Biochemist: The target is the zinc metalloproteinase nas-39-like from Leptopilina boulardi, possibly a single domain of it.
Target sequence: MFVNRLTQGFRYFEISSTLYFLFILILINKSNAQDNECDFGISLTTILSTESIRNTNYPNKNSGAEHCTWHVATDANARVNMTCNEFDVPSSLLCATQSLDVYTNPGAPIANLIPQIYCGTGSFSLMSVNSSLDIIYRSTLLGKPARFYCTVSVFVPNQ
Starting binder, a 65-residue minibinder: QEEELDPQVEKVIDQVEKQLKKLGESPADIAFQIQRLRQAIKNLNPEEALELARAFLQELREQSQ
Every structure and binding effect we discuss is a model's prediction, not a measurement, and experiments might show something different. The starting binder is our first template. Round one puts A28S/Q33R into its helix 2. Is that variant predicted to lose or gain affinity relative to the template?

Structural biologist: It is predicted to gain affinity, so it becomes the new template. Binder A28 has no steady target contact, whereas S28 hydrogen-bonds to target R138 through its backbone. Binder Q33 packs against target A96 and T140; R33 packs on T97 and T140 and hydrogen-bonds to both. Nearby, binder F32 now also packs on A96 and T140, while binder L23 loses its packing on L142. Arginine's longer, polar side chain probably suits the two threonines, but the substitutions come together, so neither can claim the gain.

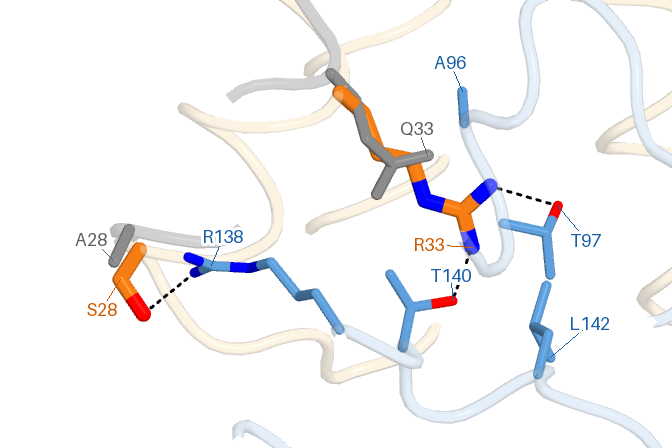
Close-up of A28S/Q33R, with the old side chains gray, the new ones orange and target residues A96, T97, R138, T140 and L142 blue. Here and below, any dashes link polar atoms that lie close in one sampled model; the discussion ignores those that don't recur across predictions.

Biochemist: Next, L52F/A55Y, both in the binder's helix 3. Would one anticipate this variant to bind the target less well than the template?

Structural biologist: Yes, much weaker binding is predicted, and the template stays. In the template, binder L52 packs on target L93, and A55 only grazes that same leucine. With F52 and Y55 the model no longer settles on a placement it trusts, so there are no new contacts to read. Both newcomers are bulkier, and crowding near L93 is a plausible cause, though the pair can't be separated.

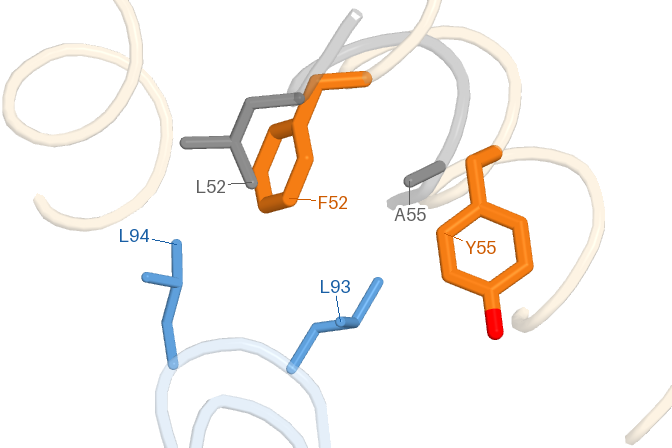
Close-up of L52F/A55Y, with target residues L93 and L94 drawn.

Biochemist: Round three is E25D/L52K, one substitution in the loop before helix 2 and one in helix 3. If the binder carried both, would its predicted binding get stronger?

Structural biologist: No, it is predicted to weaken a great deal, so the template is unchanged. Binder E25 sits lightly against target T140, L141 and L142, and binder L52 packs on L93. The variant has no reliable modelled pose. K52 would set a charge against a greasy leucine, and D25 is shorter than glutamate; either could contribute, and this round can't say which matters more.

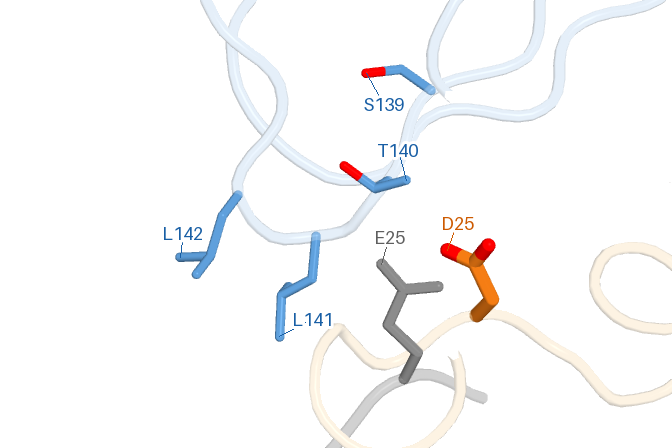
Close-up of E25D, with target residues S139, T140, L141 and L142 drawn.

Biochemist: Now V16I alone, in helix 1. Does it improve the binder's predicted affinity for the target?

Structural biologist: Yes, predicted affinity improves, and I16 joins the template. Yet neither V16 nor I16 has a steady contact with the target, so the contacts don't explain the gain. Isoleucine is slightly larger and just as greasy, so an effect within the binder itself is possible, but that is a guess.

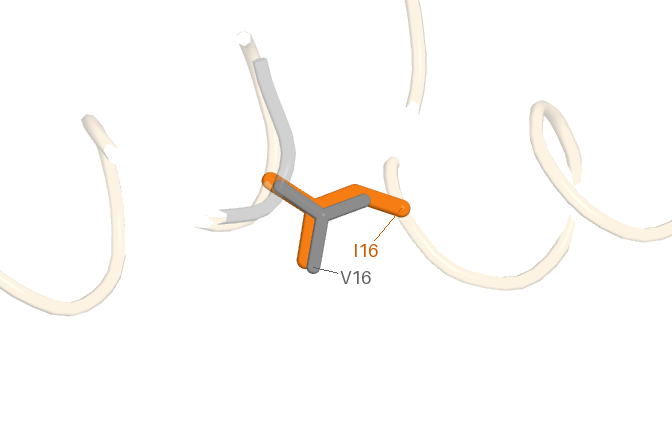
Close-up of V16I, with no target residue close enough to be drawn.

Biochemist: Then E59I/Q63I, two polar residues of helix 3 made greasy. Would that hurt how the binder is predicted to stick to the target?

Structural biologist: Yes, it's predicted to hurt badly, and the template stands. Binder E59 packs on target S92 and L93, and its side chain hydrogen-bonds to the backbone of L93. Binder Q63 hydrogen-bonds to T97. Isoleucine's side chain can form no hydrogen bond, so both of those links would go, which fits the loss of any trustworthy pose. How much each position contributes stays open.

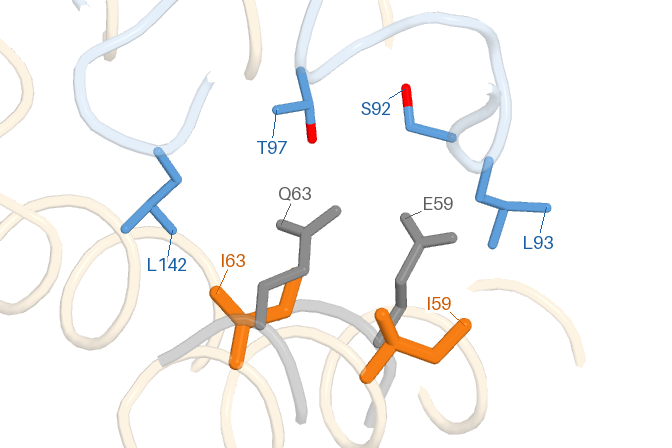
Close-up of E59I/Q63I, the variant laid onto the earlier design's pose, with target residues S92, L93, T97 and L142 drawn.

Biochemist: R33M/A55Y touches helix 2 and helix 3. Comment on whether it favours or disfavours predicted binding.

Structural biologist: It strongly disfavours predicted binding, and the template holds. Binder R33 packs on target A96, T97 and T140 and hydrogen-bonds to both threonines; binder A55 barely meets L93. The model finds no dependable arrangement for the variant. Methionine keeps some length but loses the charge and the hydrogen bonds, a likely cost. Y55 is in the mix too, so the blame can't be assigned.

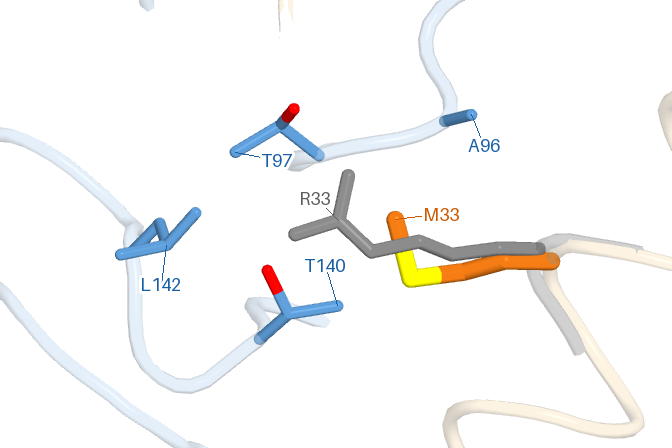
Close-up of R33M, the variant laid onto the earlier design's pose, with target residues A96, T97, T140 and L142 drawn.

Biochemist: E25A/S28A trims the loop and the start of helix 2. Does this variant lose or gain predicted affinity relative to the template?

Structural biologist: It loses a great deal of predicted affinity, so nothing is carried forward. In the template, binder E25 hydrogen-bonds to target T140 and packs on L141, while S28 uses its backbone to hydrogen-bond to R138. The variant's pose is too uncertain to interpret. Alanine at 25 has neither the length nor the charge of glutamate, which may be costly, but the round doesn't isolate it.

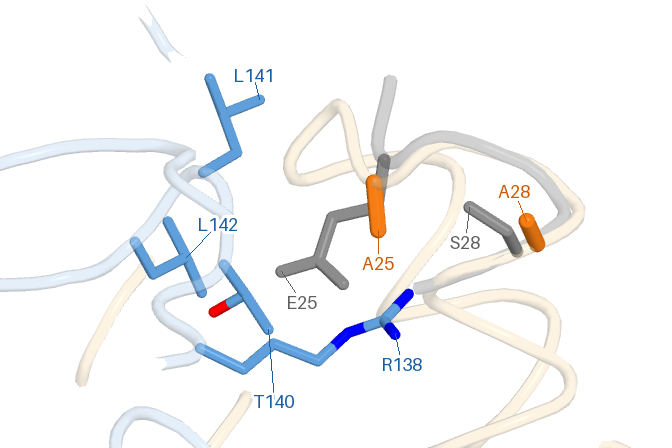
Close-up of E25A/S28A, the variant laid onto the earlier design's pose, with target residues R138, T140, L141 and L142 drawn.

Biochemist: Here is E25D with nothing else changed. Would one anticipate weaker binding than the template's?

Structural biologist: Yes, much weaker binding is predicted, and this time one substitution accounts for it. The template stays. Binder E25's hydrogen bond to target T140 and its packing on L141 give way to a faint touch on T140, L141 and L142. Around it, binder R33 loses its hydrogen bond to T140, and R36 swaps one to S99 for one to the backbone of L94. The charge is the same, so the shorter side chain is the likely problem.

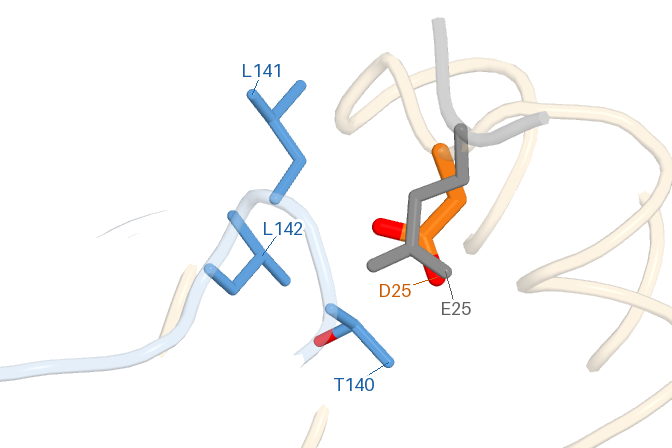
Close-up of E25D, with target residues T140, L141 and L142 drawn.

Biochemist: E25R/A40I reverses the loop charge and enlarges a small residue in helix 2. Would predicted binding get stronger?

Structural biologist: No, it is predicted to weaken severely, leaving the template as it is. Binder E25 has the T140 and L141 contacts just described, and binder A40 packs on target L94. Neither replacement has a modelled position worth trusting. R25 brings the opposite charge and I40 more bulk; either could be at fault.

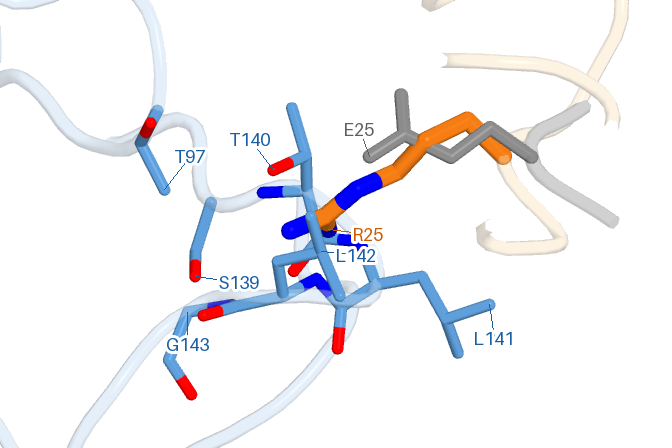
Close-up of E25R, the variant laid onto the earlier design's pose, with target residues T97, S139, T140, L141, L142 and G143 drawn.

Biochemist: K21R, in helix 1. Does it improve the binder's predicted affinity?

Structural biologist: No, predicted affinity is steady, and the template keeps K21. Neither the lysine nor the arginine has a steady contact with the target, and both are positively charged. A near-neutral result is unsurprising.

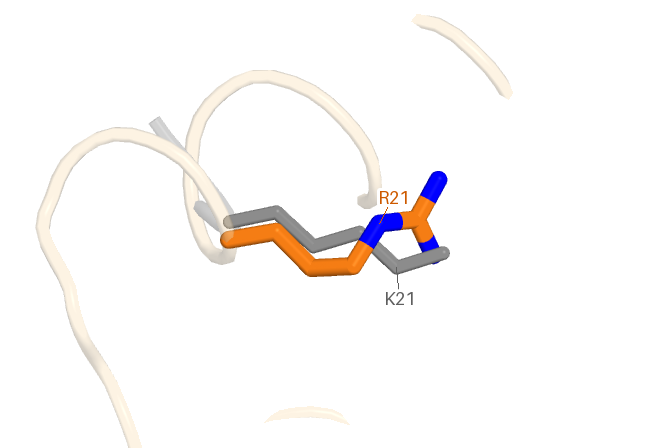
Close-up of K21R, with no target residue close enough to be drawn.

Biochemist: E25Y/R33F puts aromatic rings in the loop and in helix 2. Would that hurt the predicted binding?

Structural biologist: Yes, it's predicted to hurt badly, so the template remains. Both outgoing side chains hydrogen-bond to target T140, and R33 also bonds to T97. With the rings in place, the model has no firm view of how the binder sits. Phenylalanine can't replace arginine's hydrogen bonds, and tyrosine lacks glutamate's charge, but their separate costs are unknown.

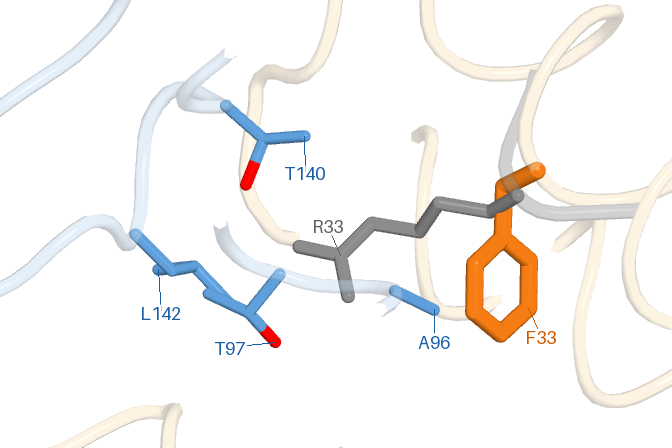
Close-up of R33F, the variant laid onto the earlier design's pose, with target residues A96, T97, T140 and L142 drawn.

Biochemist: L23N, near the end of helix 1. Comment on whether it favours or disfavours predicted binding.

Structural biologist: It disfavours predicted binding, plainly though not drastically, and L23 stays in the template. Leucine and asparagine alike only skim target L141 and L142. The one other change is that binder R33 no longer packs on A96. A polar amide is probably a poorer neighbour for two leucines, though the contacts show little of that directly.

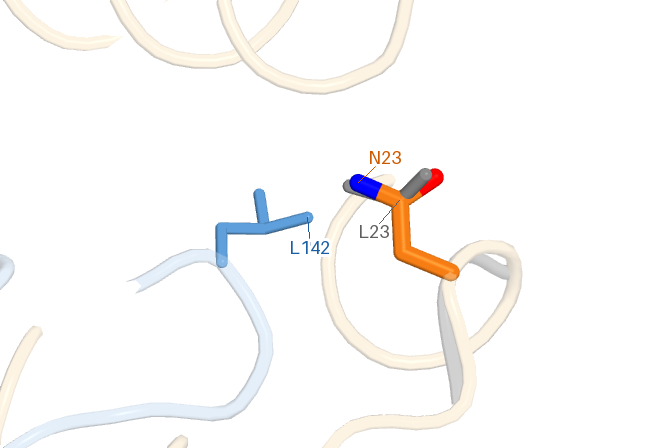
Close-up of L23N, with target residue L142 drawn.

Biochemist: The same L23N, now with S28A. Is this variant predicted to lose or gain affinity relative to the template?

Structural biologist: It is predicted to lose affinity, again by a plain margin, and it isn't adopted. Binder position 23 still just brushes target L141 and L142. A28 keeps the hydrogen bond to R138, as a backbone contact can when the side chain changes. L23N alone already weakens predicted binding, so S28A needn't be contributing.

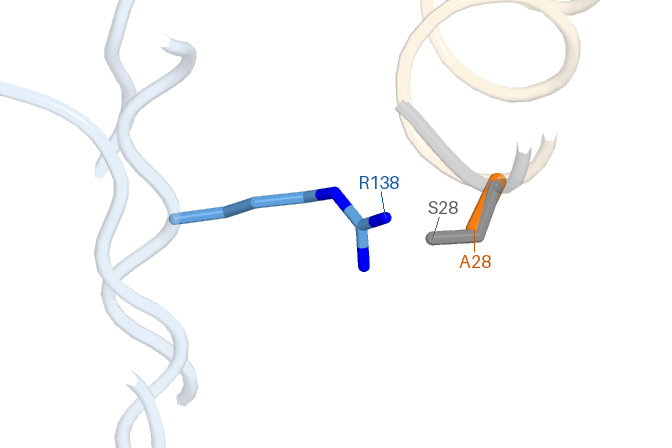
Close-up of S28A, with target residue R138 drawn.

Biochemist: F32A/L37M, both in helix 2. Would one anticipate weaker binding than the template's?

Structural biologist: Yes, far weaker binding is predicted, and the template is kept. Binder F32 packs on target A96, R138 and T140, and binder L37 packs on L94. No convincing pose survives the pair. Alanine removes the whole aromatic ring, whereas methionine is still greasy, so F32A looks the more damaging. That remains an inference, as neither is tested alone.

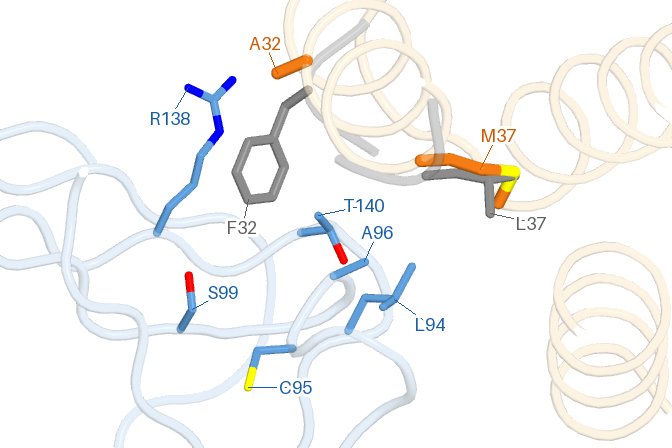
Close-up of F32A/L37M, the variant laid onto the earlier design's pose, with target residues L94, C95, A96, S99, R138 and T140 drawn.

Biochemist: E25Q/F32E takes a charge out of the loop and puts one into helix 2. Would the binder's predicted binding get stronger?

Structural biologist: No, it is predicted to weaken heavily, so the template carries on. Lost are E25's contacts with target T140 and L141 and F32's packing on A96, R138 and T140. The model can't place the variant with any assurance. E32 carries a negative charge but no ring to cover that patch, and Q25 is close to glutamate in size but uncharged. Either may matter.

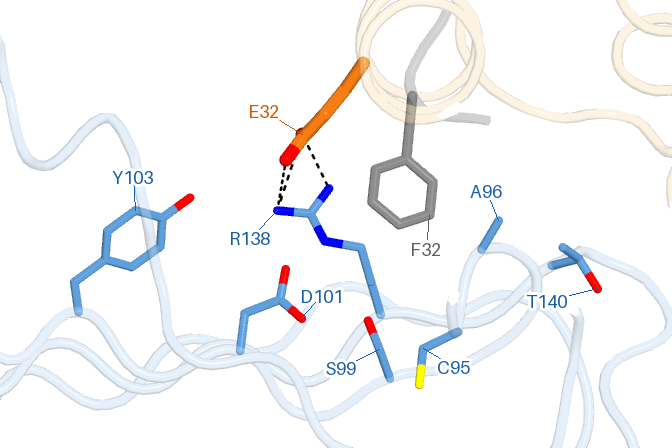
Close-up of F32E, with target residues C95, A96, S99, D101, Y103, R138 and T140 drawn.

Biochemist: D29A/Q63F, in helices 2 and 3. Does it improve predicted affinity for the target?

Structural biologist: No, predicted affinity drops sharply, and the template is untouched. Binder D29 forms a salt bridge with target R138 and packs on T140; binder Q63 hydrogen-bonds to T97. Alanine can't pair with R138's charge, and phenylalanine can't hydrogen-bond to T97. With both changed and no credible pose, the losses can't be divided between them.

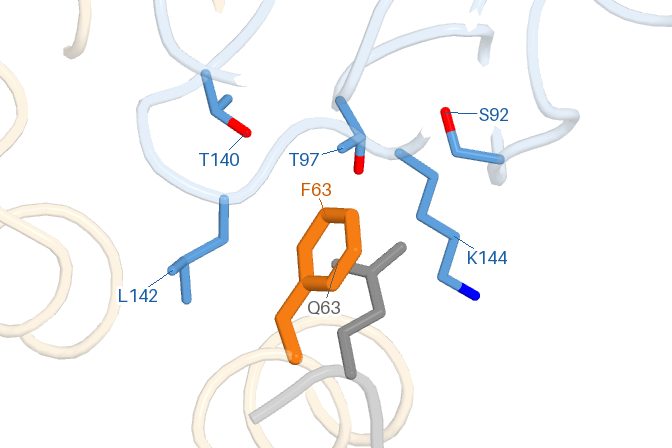
Close-up of Q63F, with target residues S92, T97, T140, L142 and K144 drawn.

Biochemist: E25Q/F32S, in the loop and helix 2. Would it hurt how the binder is predicted to hold the target?

Structural biologist: Yes, it's predicted to hurt badly, and the template survives. The same contacts are at stake as with E25Q/F32E: T140 and L141 for binder E25, and A96, R138 and T140 for F32. Again the modelled placement is unreliable. Serine is small and polar, and probably leaves much of the ring's surface uncovered, but Q25 is a second suspect.

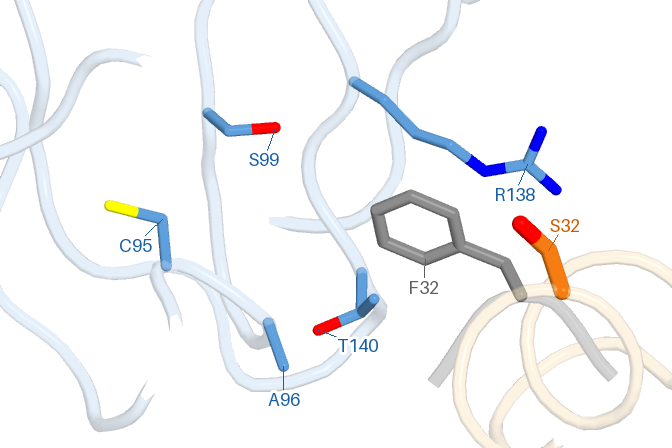
Close-up of F32S, the variant laid onto the earlier design's pose, with target residues C95, A96, S99, R138 and T140 drawn.

Biochemist: K18A/F32W, in helices 1 and 2. Comment on whether it favours or disfavours predicted binding.

Structural biologist: It favours predicted binding, and both substitutions enter the template. W32 keeps the packing on target A96, R138 and T140 and adds T97. Binder R33 gains a side-chain hydrogen bond to the backbone of A96 but no longer packs on that residue. Position 18 has no steady target contact before or after. Tryptophan's larger aromatic surface is the likelier source of the gain, though K18A isn't tested separately.

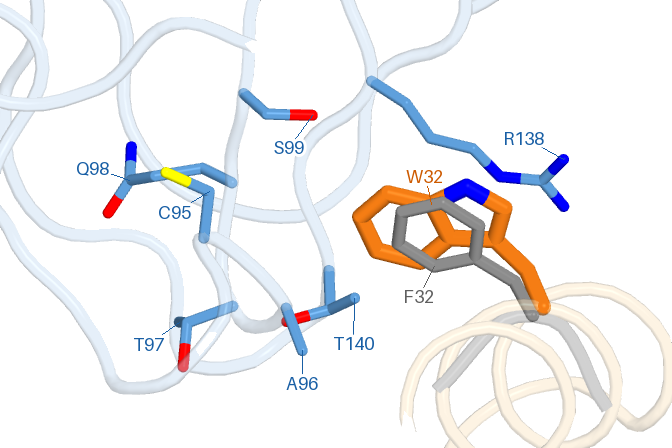
Close-up of F32W, with target residues C95, A96, T97, Q98, S99, R138 and T140 drawn.

Biochemist: E25M/Q63Y, in the loop and helix 3. Is it predicted to lose or gain affinity relative to the template?

Structural biologist: It is predicted to lose a great deal of affinity, so the template stays. Here binder E25 packs on target L141, and Q63 hydrogen-bonds to T97. The variant yields no pose to rely on. Methionine is greasy enough for L141 but uncharged, and tyrosine has a polar hydroxyl but is much bulkier than glutamine. Which one does the harm is unresolved.

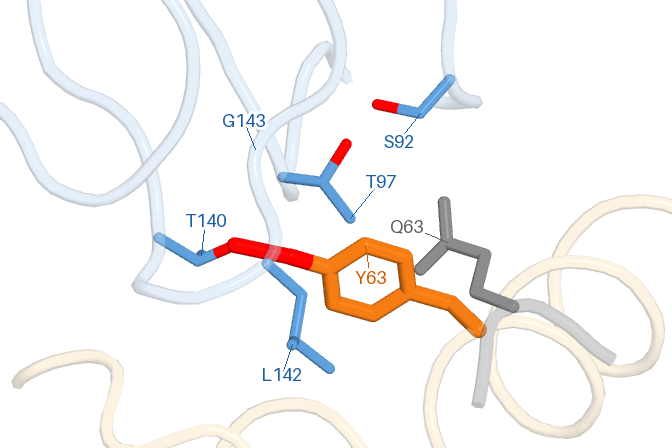
Close-up of Q63Y, with target residues S92, T97, T140, L142 and G143 drawn.

Biochemist: Which design is the overall best, then?

Structural biologist: The last template, which carries V16I/K18A/A28S/F32W/Q33R and is predicted to bind far better than the starting binder.
Final binder: QEEELDPQVEKVIDQIEAQLKKLGESPSDIAWRIQRLRQAIKNLNPEEALELARAFLQELREQSQ

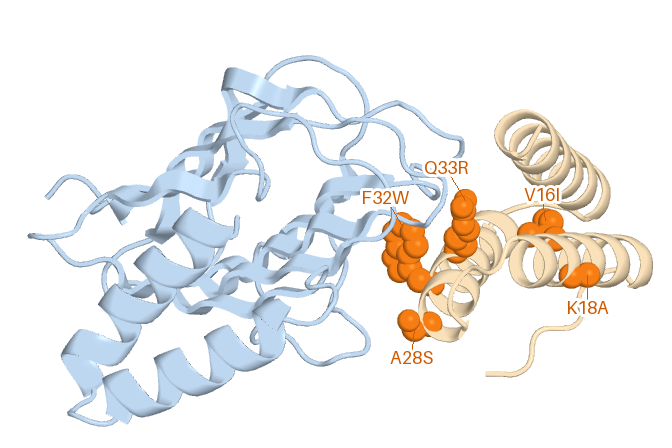
The whole final complex, with the target pale blue, the binder pale orange and the side chains that differ from the start shown as orange spheres.

Biochemist: What does this target want from a binder?

Structural biologist: The predictions favor a helix 2 that mixes charge with aromatic surface. At position 32 they favor a broad aromatic against target A96, T97, R138 and T140: tryptophan arrives with a gain, while the variants with alanine, serine or glutamate there all fare far worse, each alongside a second substitution. At 33 they favor a long, hydrogen-bonding arginine for T97 and T140; methionine and phenylalanine appear only in failing pairs. D29 pairs with R138. R36 forms a salt bridge with D101 and hydrogen bonds to S99 and the backbone of C95, and is never varied here, so keeping it is prudent rather than proven.

In the loop, position 25 favors glutamate. Aspartate alone is enough for a large predicted loss, and every other replacement sits in a variant that does just as badly.

The rest of the surface is greasy with polar edges. Binder L37 and A40 meet L94, L52 meets L93, and F56 covers L93, L94 and A96. At the edges, E59 holds the backbone of L93 and Q63 holds T97. Swaps at 37, 40, 52, 59 and 63 all come in failing pairs, so caution is better supported than blame. L23 is best left greasy, since asparagine alone weakens predicted binding.

What to avoid, on these predictions, is shortening E25, stripping the ring from 32, or trading the polar groups at 33, 59 and 63 for purely greasy ones. Away from the contacts there is more freedom: K21R changes little, and V16I helps for reasons the contacts don't reveal.